Substitutions in a nanobody against a Rhodococcus cold shock domain protein

The target is a cold shock domain-containing protein from Rhodococcus.

Target sequence: MTSRGVVRLWHREDGWGVLECAETPGGCWVHFSEVEVPGFRALDPGQQVDFEWQRSSGLVEGLVFVASQVRPVSAD

Starting nanobody (VHH), numbered sequentially along the chain: EVQLVESGGGLVQPGGSLTLSCAASGFTVSGYSSAWYRQAPGKKRELVAGINSGGSAQYMDSVKGRFTISRDNAKNSVYLQMNSLRAEDTAVYYCATLLRRGGLVRLVWGQGTLVTVSS

Predicted starting complex, target first:
């Protein structure tokens, strides 16, 4: 099942960021390797994305949710 | 028990080359994303290069054209070939893999290997 969220922040030097989504309260951690874009894998704050998520086995940057298959939402 | 162990660091002159290795045990690196990070004394850890689960590599601008990340599934290892080394490349280099197992996600880190670039 795909969730929809908005990029809260992106740390380009560390290659990760945080997504905001009601289904992942507190934030959802996303590693650059899970970002599905052409070229350099990164996101920008305010971007709308579709994504999958799982609970982490421990905290990742203070977060318990980890994203996968993160795709920017096309404007339609 | 899952583990990543880096090796191949050392002292090298500017313009020189090193190959870093990251050997995995307790899991296979095939199908997972891996990355190399580095931390210079007094600085924050920074991403150097990454390779996604499908084998696509990307590089930070500071190392693009000089460093190459690769994965060898037969040796269960990730490598970083570093060429044209500069003093600012001096750092402890860490390997990391994003492991997905049993419905949970974990970022596995090695203990690091020191690279010193000095004349």
């Amino acid at each position: 099942m795909t969730s929809r969220g908005v990029v809260r922040l992106w740390h380009r030097e560390d290659g990760w960021g945080v997504l905001e989504c009601a289904e992942t309260p507190g934030g959802c951690w996303v590693h650059f390797s899970e970002v599905e874009v052409p070229g350099f894998r990164a996101l920008d704050p305010g971007q709308q994305v579709d994504f999958e998520w799982q609970r982490s086995s421990g905290l990742v940057e203070g977060l318990v949710f980890v994203a996968s298959q993160v795709r920017p939402v096309s404007a339609d | 028990e899952v583990q990543l162990v880096e090796s191949g660091g050392g002292l090298v002159q500017p313009g020189g080359s090193l190959t870093l290795s990251c050997a995995a045990s307790g899991f296979t690196v095939s199908g997972y994303s891996s990355a190399w990070y580095r931390q210079a004394p007094g600085k924050k850890r920074e991403l150097v290069a990454g390779i996604n689960s499908g084998g696509s590599a990307q590089y930070m601008d500071s190392v693009k054209g000089r460093f190459t990340i690769s994965r060898d599934n037969a040796k269960n290892s990730v490598y970083l070939q570093m060429n044209s080394l500069r003093a600012e490349d001096t750092a402890v280099y860490y390997c990391a893999t994003l492991l997905r197992r049993g419905g949970l996600v974990r970022l596995v880190w090695g203990q690091g290997t020191l690279v010193t670039v000095s004349s």

All structures and outcomes are computed rather than measured, with each effect taken from a comparison of how the predicted interfaces score.

Step 1 applies S33L and L104Y to the starting design, the initial reference. Binder S33 in CDR1 hydrogen-bonds to the target's own S33, and L104 in CDR3 rests against target R55 and S57. The variant scores below the reference. It has no reliably predicted pose, so crowding by either larger side chain is only a possible explanation.

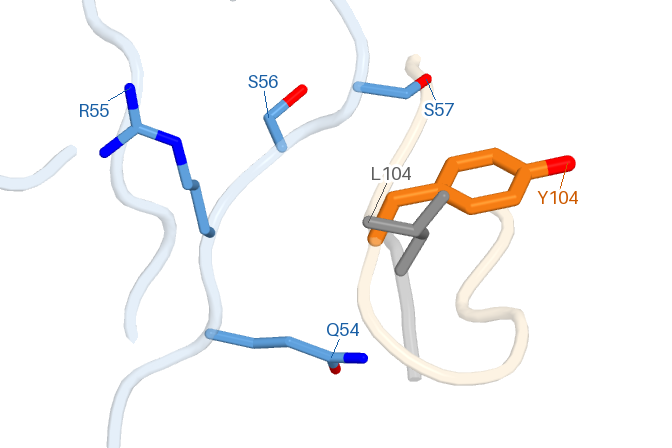
L104Y near target Q54, R55, S56 and S57, with the old side chain gray, the new one orange and target residues blue. Each close-up shows one of several predicted models, with close polar atoms joined by dashes; some don't hold up in repeat predictions, and the text doesn't count them.

Step 2 pairs L104Y, again beside target R55 and S57, with L107D, at a CDR3 leucine lying against target W29. This design scores far below the reference, and its placement is uncertain. Putting a carboxylate in place of a hydrophobic contact with tryptophan is plausibly costly.

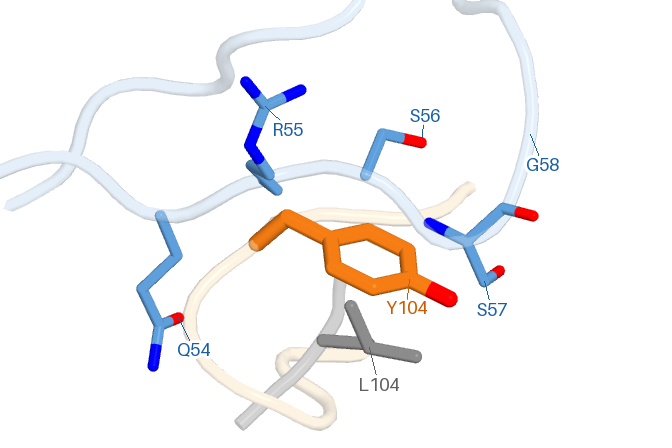
L104Y laid onto the earlier design's pose, with target Q54 through G58.

Step 3 makes Y59M in CDR2, where the tyrosine grazes target F40, and L104H, at the leucine touching target R55 and S57. The result scores level with the reference and is not retained. M59 stays marginal, H104 adds target S56 to the leucine's contacts, and binder A35 loses its packing on target F32. Neither original side chain appears essential.

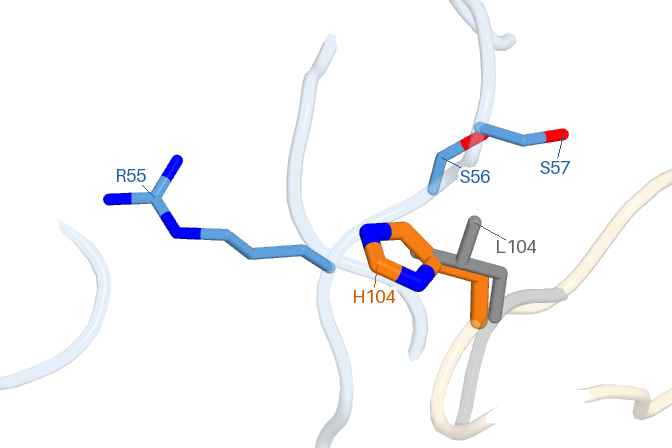
L104H beside target R55, S56 and S57.

Step 4 combines N52D in CDR2 with L107Q. N52 makes only glancing contact with target S33 and R41, while L107 lies on target W29. The pair scores above the reference, and both substitutions are carried forward. D52 packs against target R41 and forms a salt bridge with it, whereas Q107 leaves W29 and merely brushes target H31. Elsewhere, binder R45 gains a salt bridge to target D14, and binder L98 and V105 reach target H31 and V60, respectively. Binder Y37 loses its hydrogen bond to H31, and binder M60 its contact with target F40. The new charge pairs may outweigh these losses, although neither substitution is tested alone.

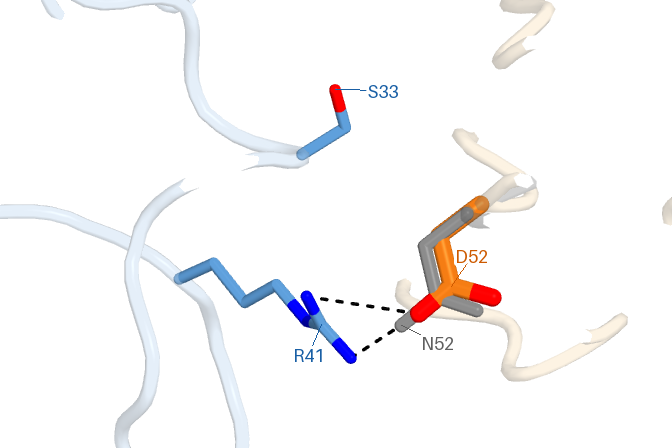
N52D with target S33 and R41.

Step 5 introduces S34G, at a CDR1 serine on the edge of target F32, and L98F, at a CDR3 leucine seated against target W29 and H31. The variant scores far below the reference and yields no dependable pose. A phenyl ring may fit poorly against the two target rings, and glycine may loosen CDR1.

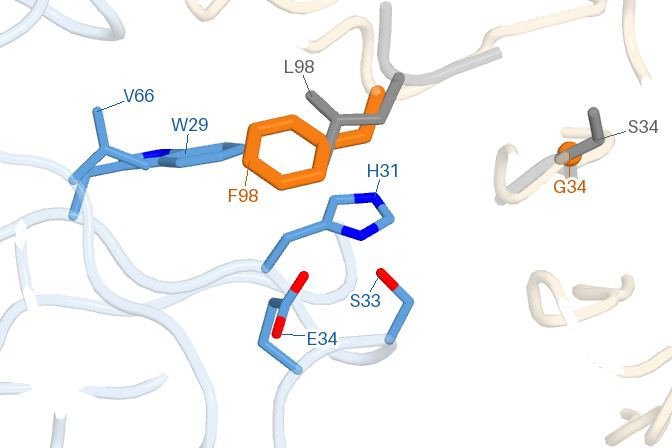
L98F and S34G near target W29, H31, S33, E34 and V66.

In step 6, S33H replaces the serine hydrogen-bonded to target S33, and G50F replaces a CDR2 glycine that skims target F32. Together they score far below the reference. The complex is not predicted with confidence, perhaps because two rings now occupy space that held very small residues.

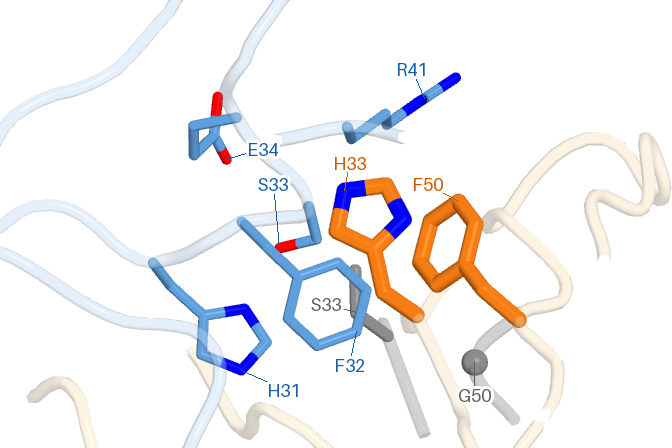
S33H and G50F facing target H31 through E34 and R41.

Step 7 tests A35L in CDR1 and S56F in CDR2. Binder A35 sits against target F32, and binder S56 lightly touches target R41. The design scores far below the reference, with its orientation unresolved. Leucine may be too large for the space beside F32, though the new phenylalanine could also interfere.

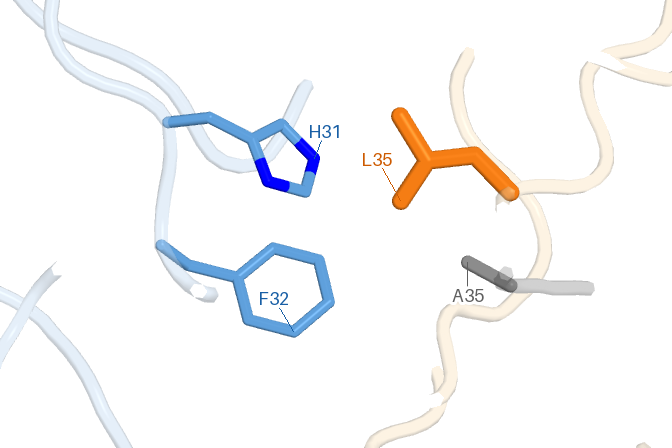
A35L next to target H31 and F32.

Step 8 joins S33K, at the hydrogen bond to target S33, with Q58V in CDR2. Q58 lies against target F32, F40 and R41 and hydrogen-bonds to the R41 backbone. This combination scores far below the reference, and no trustworthy pose emerges. Valine lacks glutamine's reach and its amide, while lysine adds bulk and positive charge, so either could be responsible.

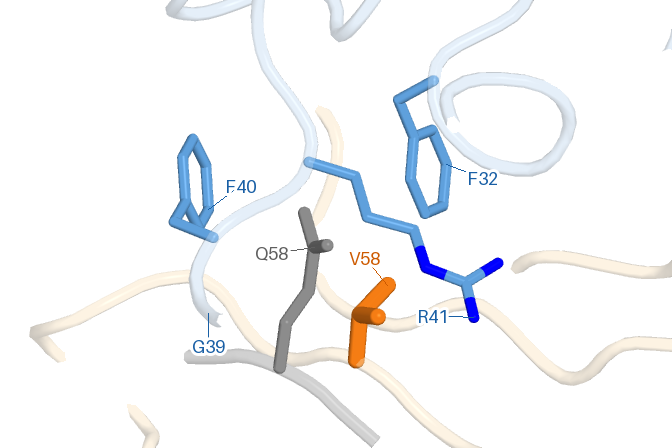
Q58V among target F32, G39, F40 and R41.

Step 9 changes two CDR3 leucines through L98I and L104F. L98 contacts target W29 and H31, while L104 now only skirts target S56, S57 and G58. The variant scores far below the reference and cannot be placed reliably. Since position 104 accepts histidine in step 3, the branching of isoleucine near the backbone is a reasonable suspect, but both Y104 variants also do poorly.

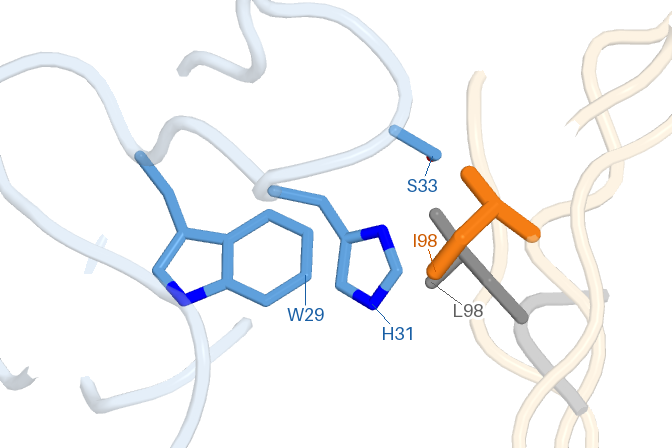
L98I against target W29, H31 and S33.

Step 10 makes S34D, at the serine bordering target F32, and R100E, at a CDR3 arginine salt-bridged to target E34. The outcome is a score far below the reference. Although the pose is too uncertain to interpret, reversing the charge opposite E34 would be expected to turn attraction into repulsion.

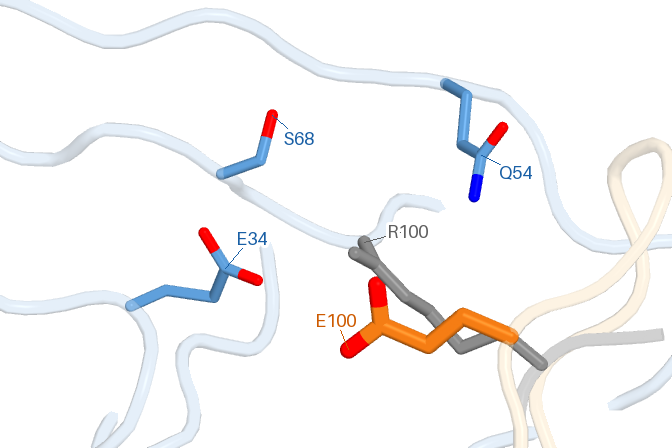
R100E near target E34, Q54 and S68.

Step 11 combines Y32Q in CDR1 with Q107E. Binder Y32 has no consistent target contact, and Q107 just reaches target H31. The pair scores far below the reference, leaving no well-defined complex. The old contacts do not explain so large an effect. Taken with step 2, it suggests that an acid is unwelcome at 107, though Y32 may also support the loop's shape.

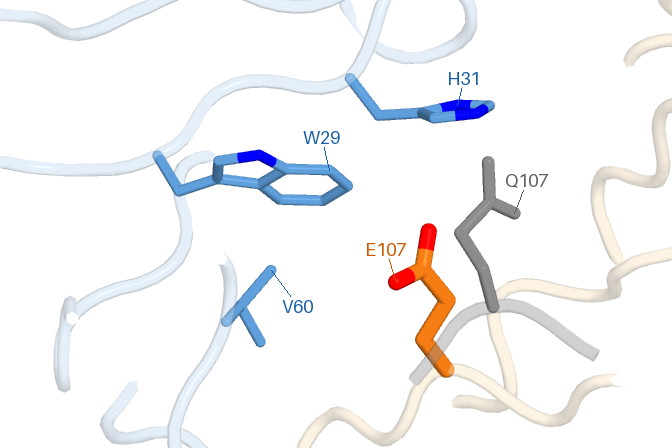
Q107E with target W29, H31 and V60.

Step 12 introduces S33A, at the serine bonded to target S33, and A57P, at a CDR2 position without a stable target contact. The design scores above the reference and takes its place. A33 only grazes target H31 and S33, and P57 remains off the interface, so no new contact accounts for the gain. The hydrogen bond appears dispensable; alanine may suit a tight space, or proline may stiffen CDR2.

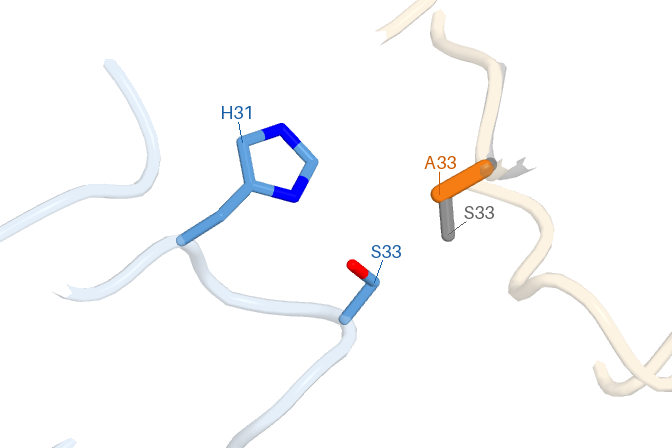
Binder S33A beside target H31 and S33.

In step 13, A33G removes the methyl group near target H31 and S33, and S56E replaces the serine at the fringe of target R41. This variant scores far below the reference, without a credible pose. Glycine may make CDR1 too flexible, but its effect cannot be separated here from that of the glutamate.

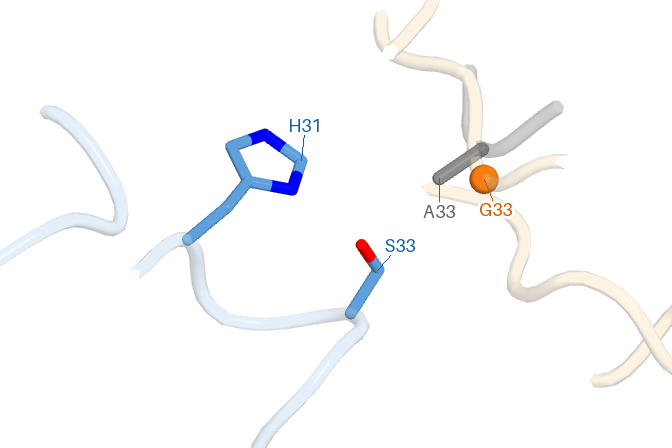
A33G next to target H31 and S33.

Step 14 applies G50R, at the glycine close to target F32, and R100L. In the reference, R100 forms a salt bridge with target E34 and hydrogen bonds with target Q54 and the A67 backbone. The two substitutions score far below the reference, and the predicted arrangement is unreliable. Leucine's side chain can make none of those polar contacts, and arginine at 50, like phenylalanine earlier, may crowd F32.

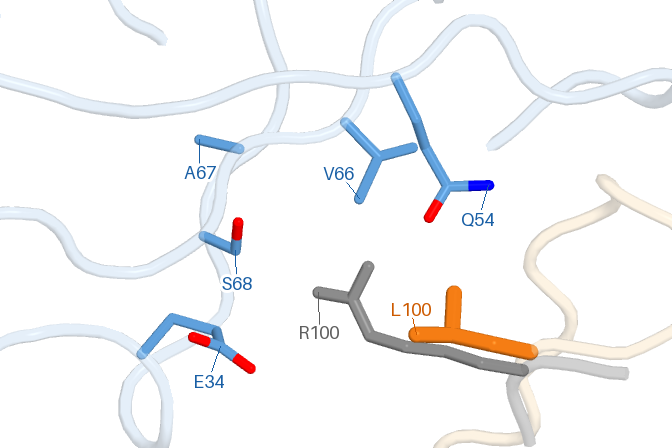
R100L laid onto the earlier design's pose, with target E34, Q54, V66, A67 and S68.

Step 15 pairs S56E, near target R41, with R100K, at the arginine engaging target E34, Q54 and A67. The variant scores above the reference, and both substitutions are kept. K100 retains only the salt bridge to E34, and E56 still makes little contact with R41. Binder M60 regains target F40, while binder L47 loses target F32. Positive charge at 100 thus seems more important than arginine's hydrogen bonds, and E56 may add longer-range attraction to R41, but the contacts do not clearly explain the gain. The tolerance of E56 here points tentatively to glycine as the problem in step 13.

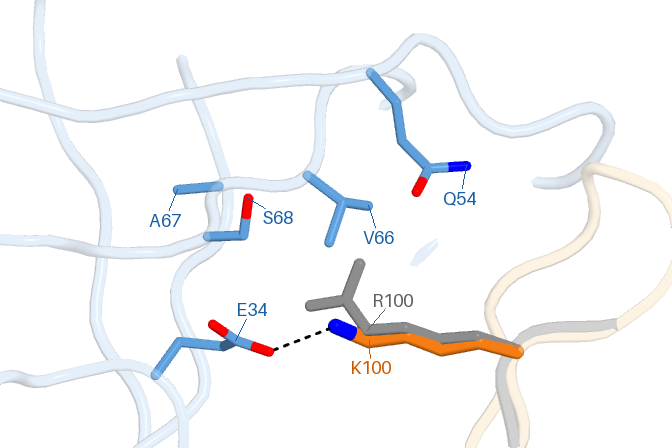
R100K with target E34, Q54, V66, A67 and S68.

Step 16 makes D52S and Q58H in CDR2. D52 touches target S33 and is salt-bridged to target R41; Q58 contacts target F32, F40 and R41, including a hydrogen bond to the R41 backbone. The design scores far below the reference and has no settled pose. Serine removes the charge and histidine alters the hydrogen-bonding geometry, probably disturbing two links to R41 at once.

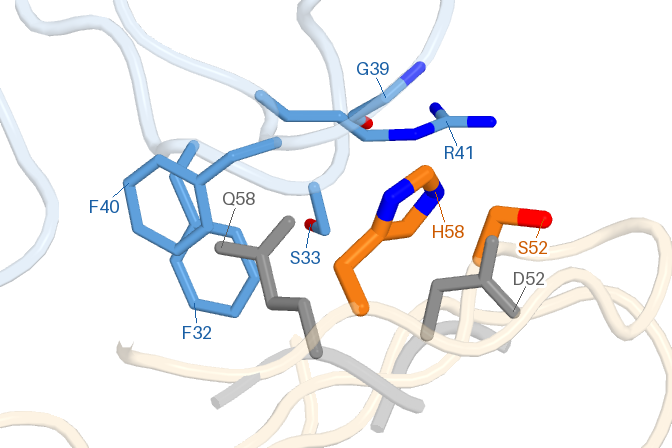
Q58H and D52S around target F32, S33, G39, F40 and R41.

Step 17 combines K100R, at the lysine paired with target E34, and Q107Y, at the glutamine brushing target H31. It scores far below the reference. Yet R100 keeps the salt bridge and hydrogen-bonds to the target A67 backbone, while Y107 packs against target W29 and H31 and hydrogen-bonds to H31. These added contacts do not explain the drop. Tyrosine may strain CDR3, or R100 may combine poorly with binder E56, a pairing also present in step 13.

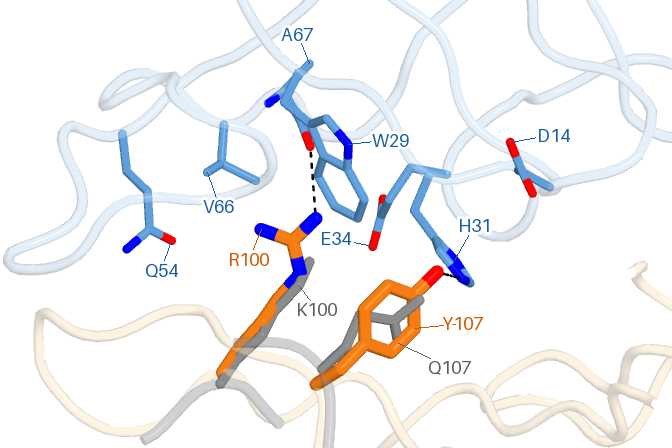
K100R and Q107Y with target residues including W29, H31, E34 and A67.

Step 18 tests Y59F, on the margin of target F40, and V105F in CDR3. V105 nestles against target S56, V60 and V66, and its backbone hydrogen-bonds to that serine. The result scores far below the reference. F59 remains peripheral, while F105 touches target Q54 and V66 but gives up S56 and V60. Binder M60 loses F40 as binder L47 recovers target F32. The larger ring probably displaces the loop from a site that fits valine, although the hydroxyl lost at 59 may contribute.

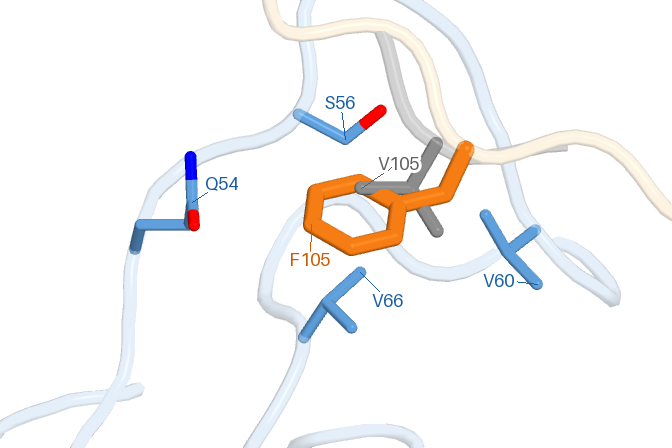
V105F among target Q54, S56, V60 and V66.

Step 19 introduces Y59W, at the tyrosine grazing target F40, and L104K, at the leucine now resting on target G58. The variant scores below the reference. W59 and K104 keep the contacts of the residues they replace, and binder L47 regains target F32, so the contacts leave the decline unexplained.

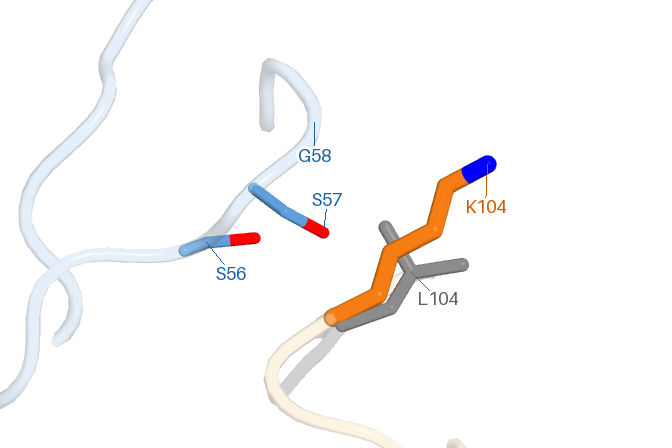
L104K beside target S56, S57 and G58.

The best design overall comes from step 15 and carries S33A, N52D, S56E, A57P, R100K and L107Q. It scores far above the starting design, and its interface is predicted with confidence.

Final sequence: EVQLVESGGGLVQPGGSLTLSCAASGFTVSGYASAWYRQAPGKKRELVAGIDSGGEPQYMDSVKGRFTISRDNAKNSVYLQMNSLRAEDTAVYYCATLLKRGGLVRQVWGQGTLVTVSS

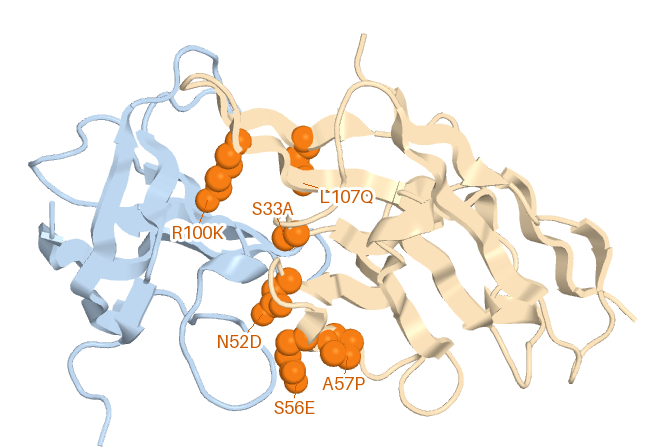
The whole final complex, with the target pale blue, the binder pale orange and side chains that differ from the start as orange spheres.

The predictions favor a binder that meets two target charges with their opposites: aspartate at 52 for target R41, and lysine at 100 for target E34, where arginine also serves in earlier references. Around these pairs they favor close-fitting side chains of modest size. Binder A35 lies on target F32, Q58 spans target F32, F40 and R41, L98 covers target W29 and H31, and V105 fits against target S56, V60 and V66. The CDR3 backbone at G103 and V105 hydrogen-bonds to target S57 and S56, respectively. The framework also takes part, with Y37 on target D14, E46 and L47 at target E13, and M60 on target F40, although these positions are never varied.

At the binder's margins, the predictions favor alanine at 33, glycine at 50 and neutral glutamine at 107, alongside E56 and P57. Because every step changes two residues, the individual preferences remain inferences. On that basis, the features to avoid are added bulk at binder positions 33, 35, 50 and 105, reshaped side chains at 58 and 98, new glycines at 33 and 34, an acid or tyrosine at 107, and the loss of either complementary charge at 52 or 100.